Q: The target is a bacterial MSMEG_0570 family protein.

Target sequence: MPEMTFTVRWPDGDVEHCYSPSLVVHDHLQVGHRYTVQDFVDRSTAALTIASERVRVRYGFACTSSAATQEQIRRSAAAHAPTDVVEVLRMHPPLPVEVTR

Starting minibinder: SREREERRQRALEVIEIMQQEIRFHRRHLRRPVTLASLLRLKRDPADMFQTIRRASADGDAEVLRKFRVLRRQYRSFERLLNRAIRRAAQ

A model of the two together, with the target as the first chain:
Amino acid sequence: MPEMTFTVRWPDGDVEHCYSPSLVVHDHLQVGHRYTVQDFVDRSTAALTIASERVRVRYGFACTSSAATQEQIRRSAAAHAPTDVVEVLRMHPPLPVEVTR
Amino acid sequence: SREREERRQRALEVIEIMQQEIRFHRRHLRRPVTLASLLRLKRDPADMFQTIRRASADGDAEVLRKFRVLRRQYRSFERLLNRAIRRAAQ
């Protein structure tokens, strides 16, 4: 199961690198998109919960990296208003892009 | 046999993911973390490695070699984790 990173810019300009043990984050976030802090937290929590469940179901052990990333994001988000803006700068590795909008 | 090959593939995948988890947590022990967060990383190796041990009984050379590497990596990580826990508890 391939892992990934996603990089965001917080409202104060701080750039943060986040880790996921699964590519599922691509289903919840898009590169170049902007989200409110609250929406970003909700989306990343949903994605990382799914990532953790996939590891547990497939391999039979509790992955701790997804929980650590959720904690990292919650801590960073606490410094900003929930309506402030977070931008997704990069997601690596990328998924093949389907050209339909 | 098909069952042996399936056990082999699963063991190799589990080893790889556990190595990814170790690398991730080693990187993150370099940042401020809470004692509660550190304690959540403590795992019982007997439970963690059960799938790999089962596949190791088949005698596959690649599984045996990679499992030995993983055990070394985990022991090294566990020493760092225990040190971080002691510092956070002071």

All structures and changes in binding described here are computational predictions, with no measurement to confirm them.

The first candidate makes the mutation E21Q in the binder. What happens?

A: It is predicted to impair binding severely. The binder's E21 hydrogen-bonds to the backbone of target T64 and S65 and to the S65 side chain. With glutamine, the binder cannot be placed reliably. Glutamine is similar in size, so the carboxylate's charge and ability to accept hydrogen bonds probably matter.

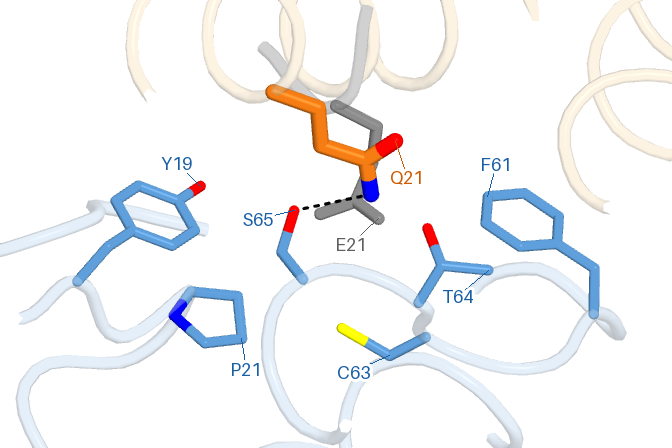
E21Q near target T64 and S65, with the old side chain gray, the new one orange and target residues blue. The close-ups each come from a single predicted structure, whose polar contacts are dashed; the text goes by what most predictions agree on, which may be fewer bonds.

Q: What about I17P?

A: This is expected to be a far weaker binder. The binder's I17 rests against target Y59 and F61, whereas the proline variant has no dependable binding position. Proline lacks a backbone NH and likely disrupts the first helix.

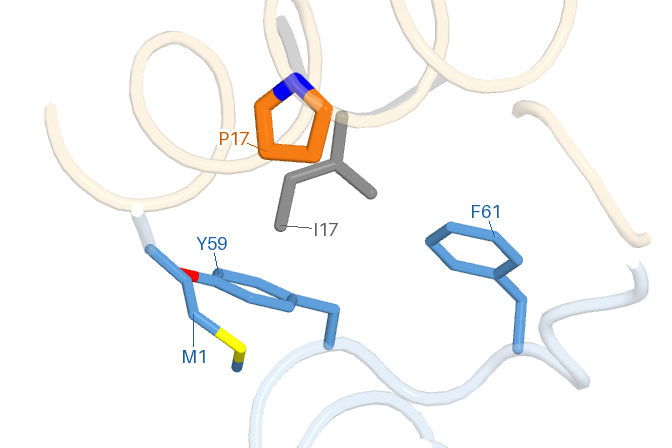
I17P laid onto the earlier design's pose, beside target M1, Y59 and F61.

Q: And H28R, further along that helix?

A: The modelled interface improves. Histidine only grazes target Q72, while the longer, positively charged arginine lies against target A68 and forms a salt bridge with E71. This candidate becomes the working design.

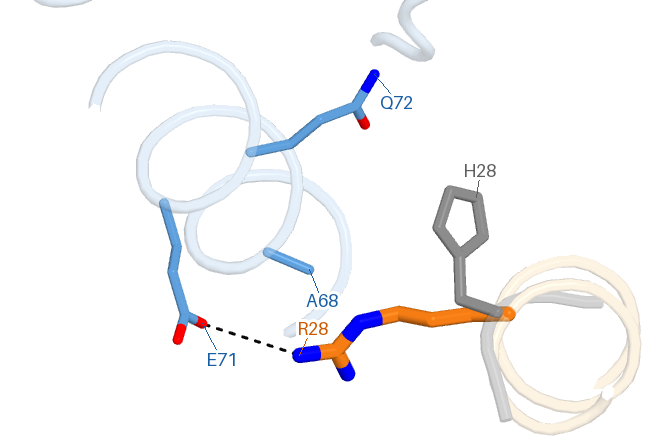
H28R with target A68, E71 and Q72.

Q: How does H25L compare with that working design?

A: It is predicted to be deleterious, so H25 stays. Leucine still touches target T64 but cannot reproduce histidine's hydrogen bond to it. The binder's E21 also loses its bond to the T64 side chain, suggesting that these polar contacts support each other.

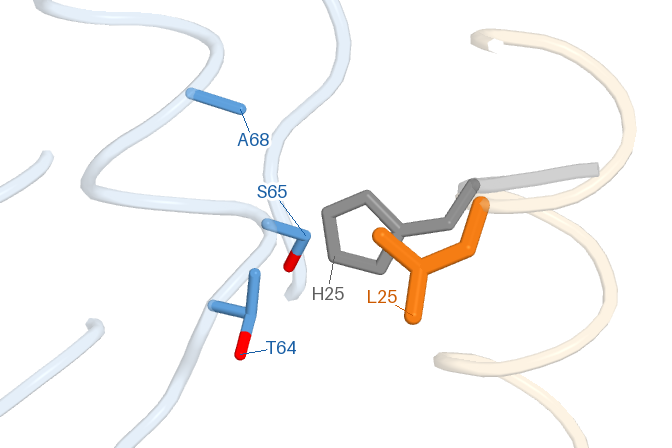
H25L beside target T64, S65 and A68.

Q: What does R28Y do?

A: It is predicted to destabilize the complex. Tyrosine keeps the contact with target A68, but offers target E71 a hydrogen bond in place of the salt bridge. That acidic residue seems to prefer a positive partner, and the working design retains arginine.

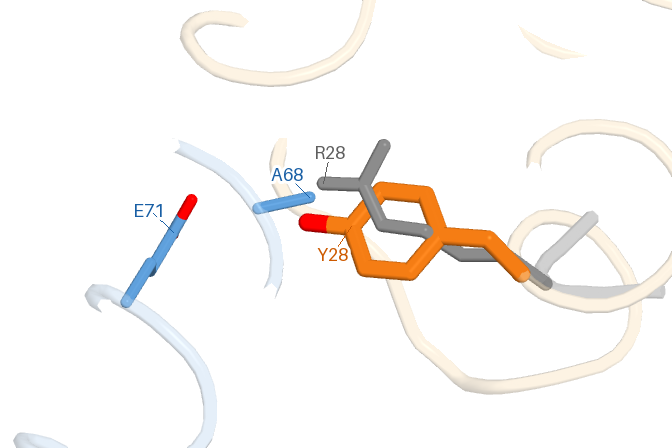
R28Y facing target A68 and E71.

Q: How does I17F fare?

A: It is predicted to improve binding and is carried forward. In the working design, isoleucine touches target M1, Y59 and F61. Phenylalanine gives up M1 but reaches target P21 and V55 as well as both aromatics. The larger ring probably fills this hydrophobic patch better, outweighing a lost hydrogen bond between binder E13 and target Y59.

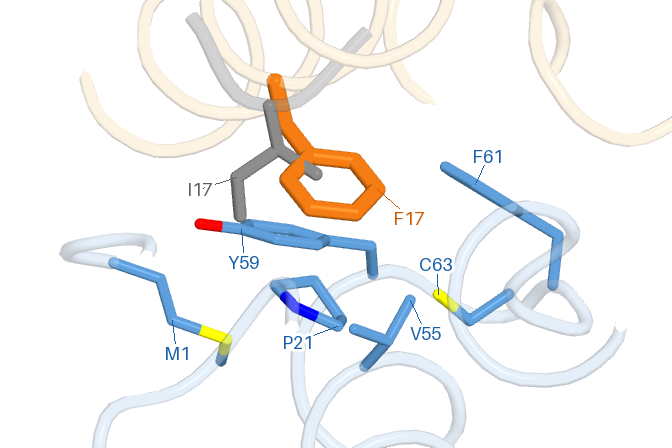
I17F among target P21, V55, Y59 and F61.

Q: What happens with F24R?

A: The modelled interface deteriorates sharply, and the mutation is dropped. From the binder's first helix, F24 covers target Y19, S65 and A68. With arginine, no trustworthy arrangement emerges, perhaps because a flexible, charged chain is a poor substitute for a flat, nonpolar ring.

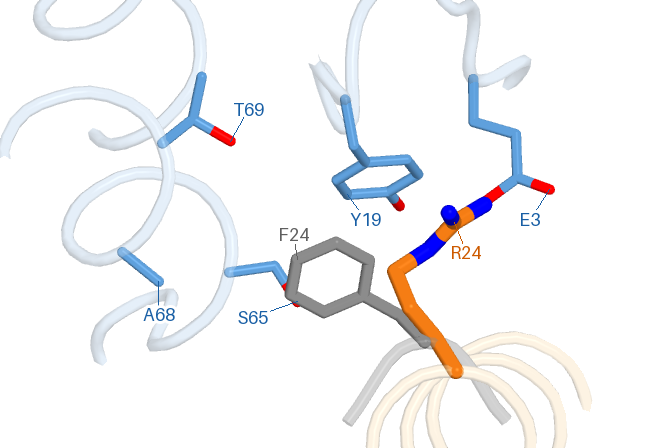
F24R near target Y19, S65 and A68.

Q: And the charge reversal E13K?

A: It is predicted to be strongly deleterious. E13, on the binder's first helix, forms a salt bridge with target R58 and leans on Y59. Lysine loses both interactions and brings a positive charge close to R58, where repulsion is likely. Glutamate stays.

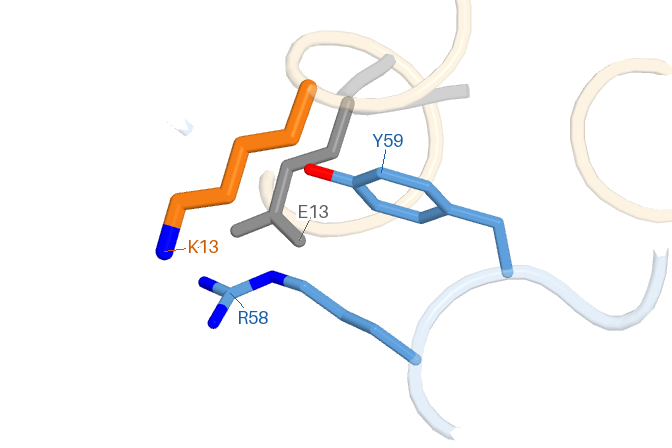
E13K beside target R58 and Y59.

Q: What about V14A, next door?

A: This candidate is expected to be a stronger binder and becomes the working design. Both side chains touch target Y59, so the contacts do not explain the gain. One possibility is that alanine suits a helix better than the beta-branched valine.

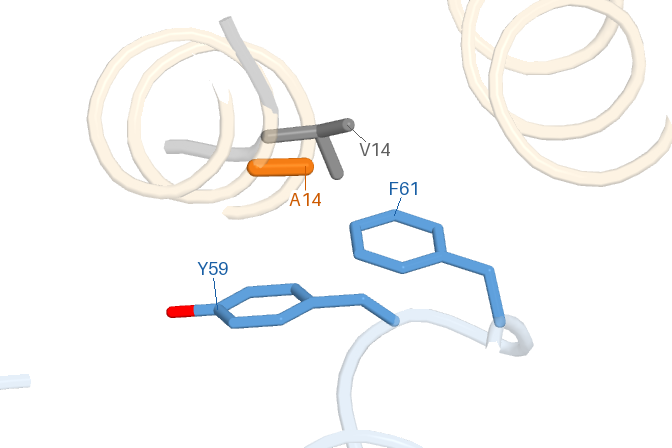
V14A with target Y59 and F61.

Q: What if that position changes again, with A14M?

A: The change is predicted to be neutral, so alanine remains. Methionine keeps target Y59 and adds F61, but binder M18 loses touch with F61, and binder L41 with target T64. The gains and losses may cancel, and small size does not appear essential here.

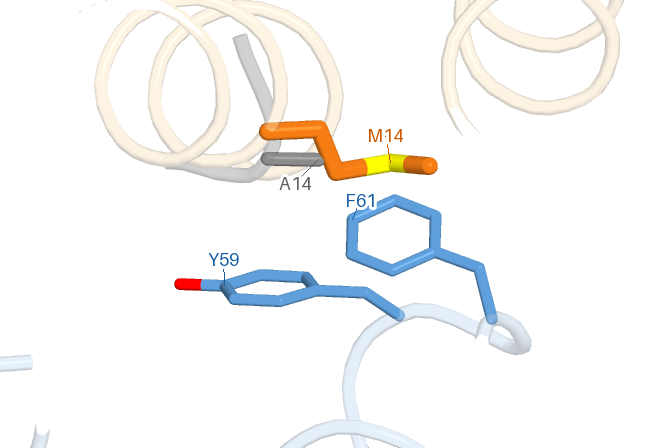
A14M against target Y59 and F61.

Q: What is the effect of R10I, earlier in the first helix?

A: It is predicted to stabilize the complex and joins the working design. Arginine touches target Y59 and hydrogen-bonds to the backbone of R58, but puts like charges close together. Isoleucine simply nestles against R58. Relieving the repulsion is plausibly worth more than the hydrogen bond, and binder E13 also regains its bond to target Y59.

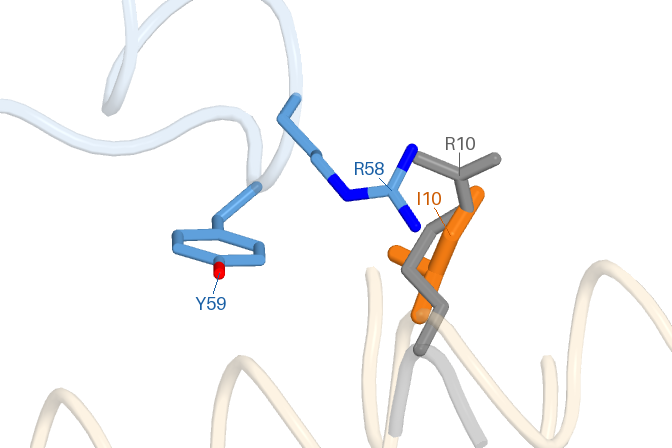
R10I next to target R58 and Y59.

Q: On the binder's second helix, what does T51A do?

A: The modelled interface is about as good as before, and threonine is kept. Its hydrogen bond to the backbone of target Y59 disappears, and alanine only skims that region. Binder A14 and I52 gain contact with target F61, which may compensate.

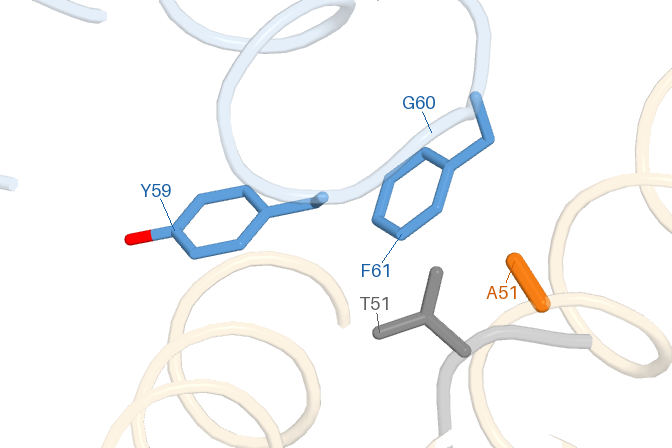
T51A near target Y59, G60 and F61.

Q: And M48Y, on the same helix?

A: It is predicted to leave binding essentially unchanged and is not adopted. Methionine only brushes target F61, while tyrosine settles against it. The fuller contact brings no evident benefit.

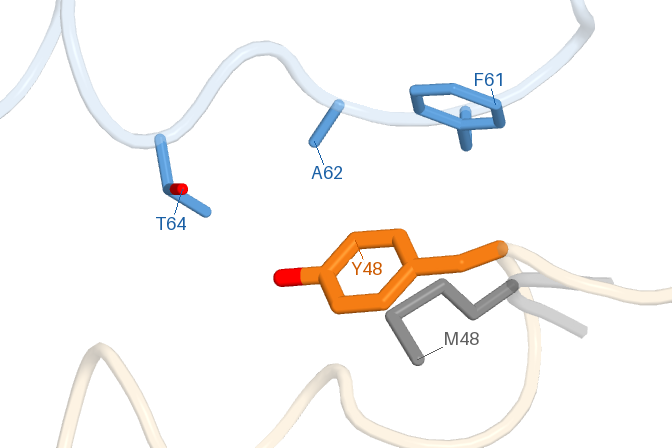
M48Y with target F61, A62 and T64.

Q: How does F24L turn out?

A: It is predicted to destabilize the complex greatly, so phenylalanine stays. Leucine holds on to target Y19 but loses S65 and A68, and the salt bridge from binder R28 to target E71 also goes. Taken with F24R, this suggests that the site needs the ring's broad shape as well as its nonpolar character.

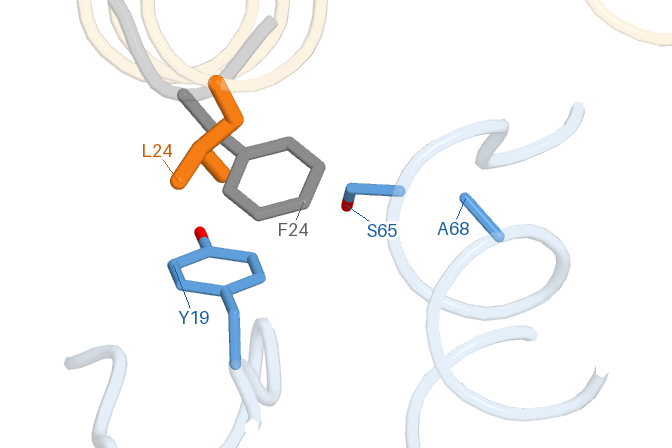
F24L beside target Y19, S65 and A68.

Q: What about E21M?

A: A much weaker binder is expected, and the candidate is set aside. Methionine hardly engages target T64 and S65, where glutamate hydrogen-bonds to both backbone and side chains. As with E21Q, the missing carboxylate is the likely cause.

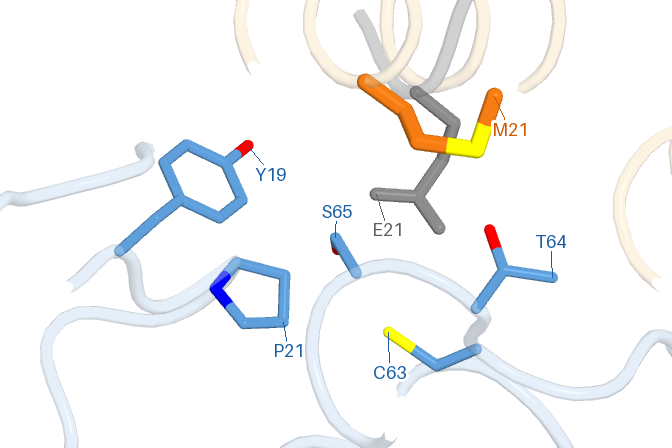
E21M near target Y19, T64 and S65.

Q: What does T51L bring?

A: It is predicted to be neutral and is not carried forward. Leucine exchanges the hydrogen bond to the backbone of target Y59 for nonpolar contact with that residue, apparently an even trade.

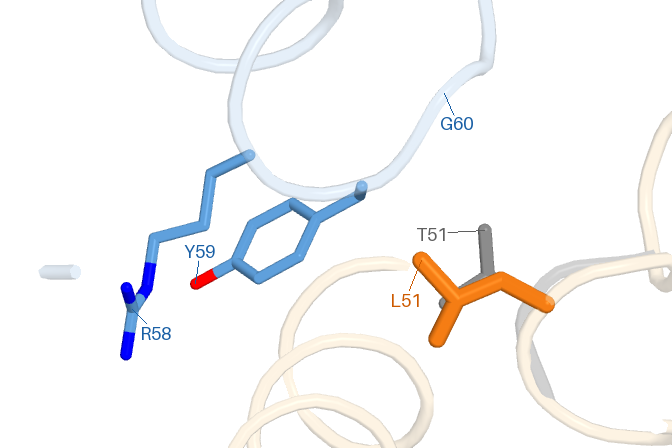
T51L alongside target R58, Y59 and G60.

Q: And P45M, in the second helix?

A: This mutation is predicted to be beneficial and enters the working design. Proline has no consistent contact with the target, whereas methionine reaches target T64. Binder A14, T51 and I52 now meet target F61, although binder M18 loses that contact and T51 loses its hydrogen bond. Removing proline may also make the helix more regular, so the gain need not come from the new contact alone.

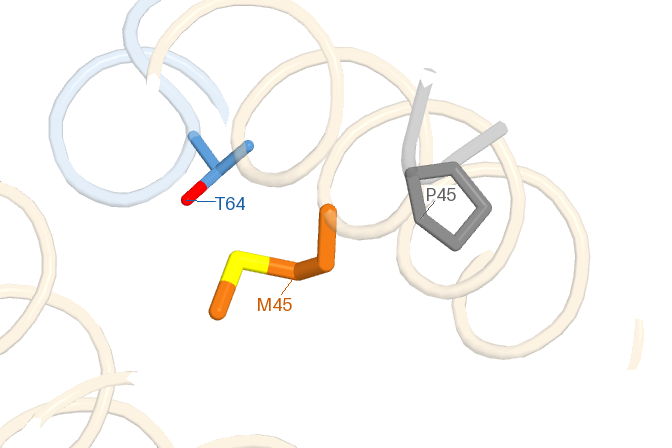
P45M near target T64, with the old binder laid onto the new pose.

Q: How does T51S compare?

A: Predicted binding stays about the same, and threonine remains. It now rests on target F61, while serine makes only glancing contact with Y59 and F61. Together with the alanine and leucine variants, this points to a tolerant position.

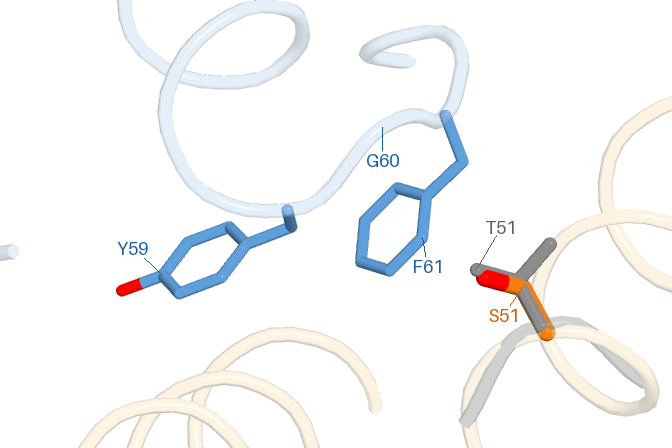
T51S with target Y59, G60 and F61.

Q: Which design is best overall?

A: It is the working design carrying R10I, V14A, I17F, H28R and P45M. It is expected to be a far stronger binder than the start, and its interface is modelled with confidence.

Final sequence: SREREERRQIALEAIEFMQQEIRFHRRRLRRPVTLASLLRLKRDMADMFQTIRRASADGDAEVLRKFRVLRRQYRSFERLLNRAIRRAAQ

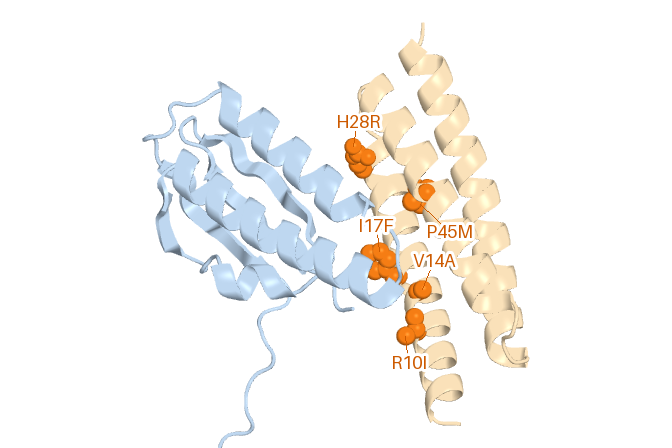
The final complex, with the target pale blue, the binder pale orange and side chains that differ from the start as orange spheres.

Q: What does this target want from a binder?

A: The predictions favor a first helix that combines aromatic rings with precise polar contacts. Binder F17 fills the patch around target P21, V55, Y59 and F61, and binder F24 spans target Y19, S65 and A68. Between them, the carboxylate of binder E21 anchors to target T64 and S65, supported by a hydrogen bond from binder H25 to T64.

Complementary charges flank this center: binder E13 pairs with target R58, and binder R28 with target E71. Elsewhere on the binder, the predictions favor uncharged isoleucine at position 10, a helix-friendly residue such as alanine at 14, and methionine over proline at 45. Positions 48 and 51 tolerate the substitutions tried.

They argue against positive charge near target R58, proline at binder position 17, removing the ring at 24, and giving up the carboxylate at 21 or the hydrogen bond at 25.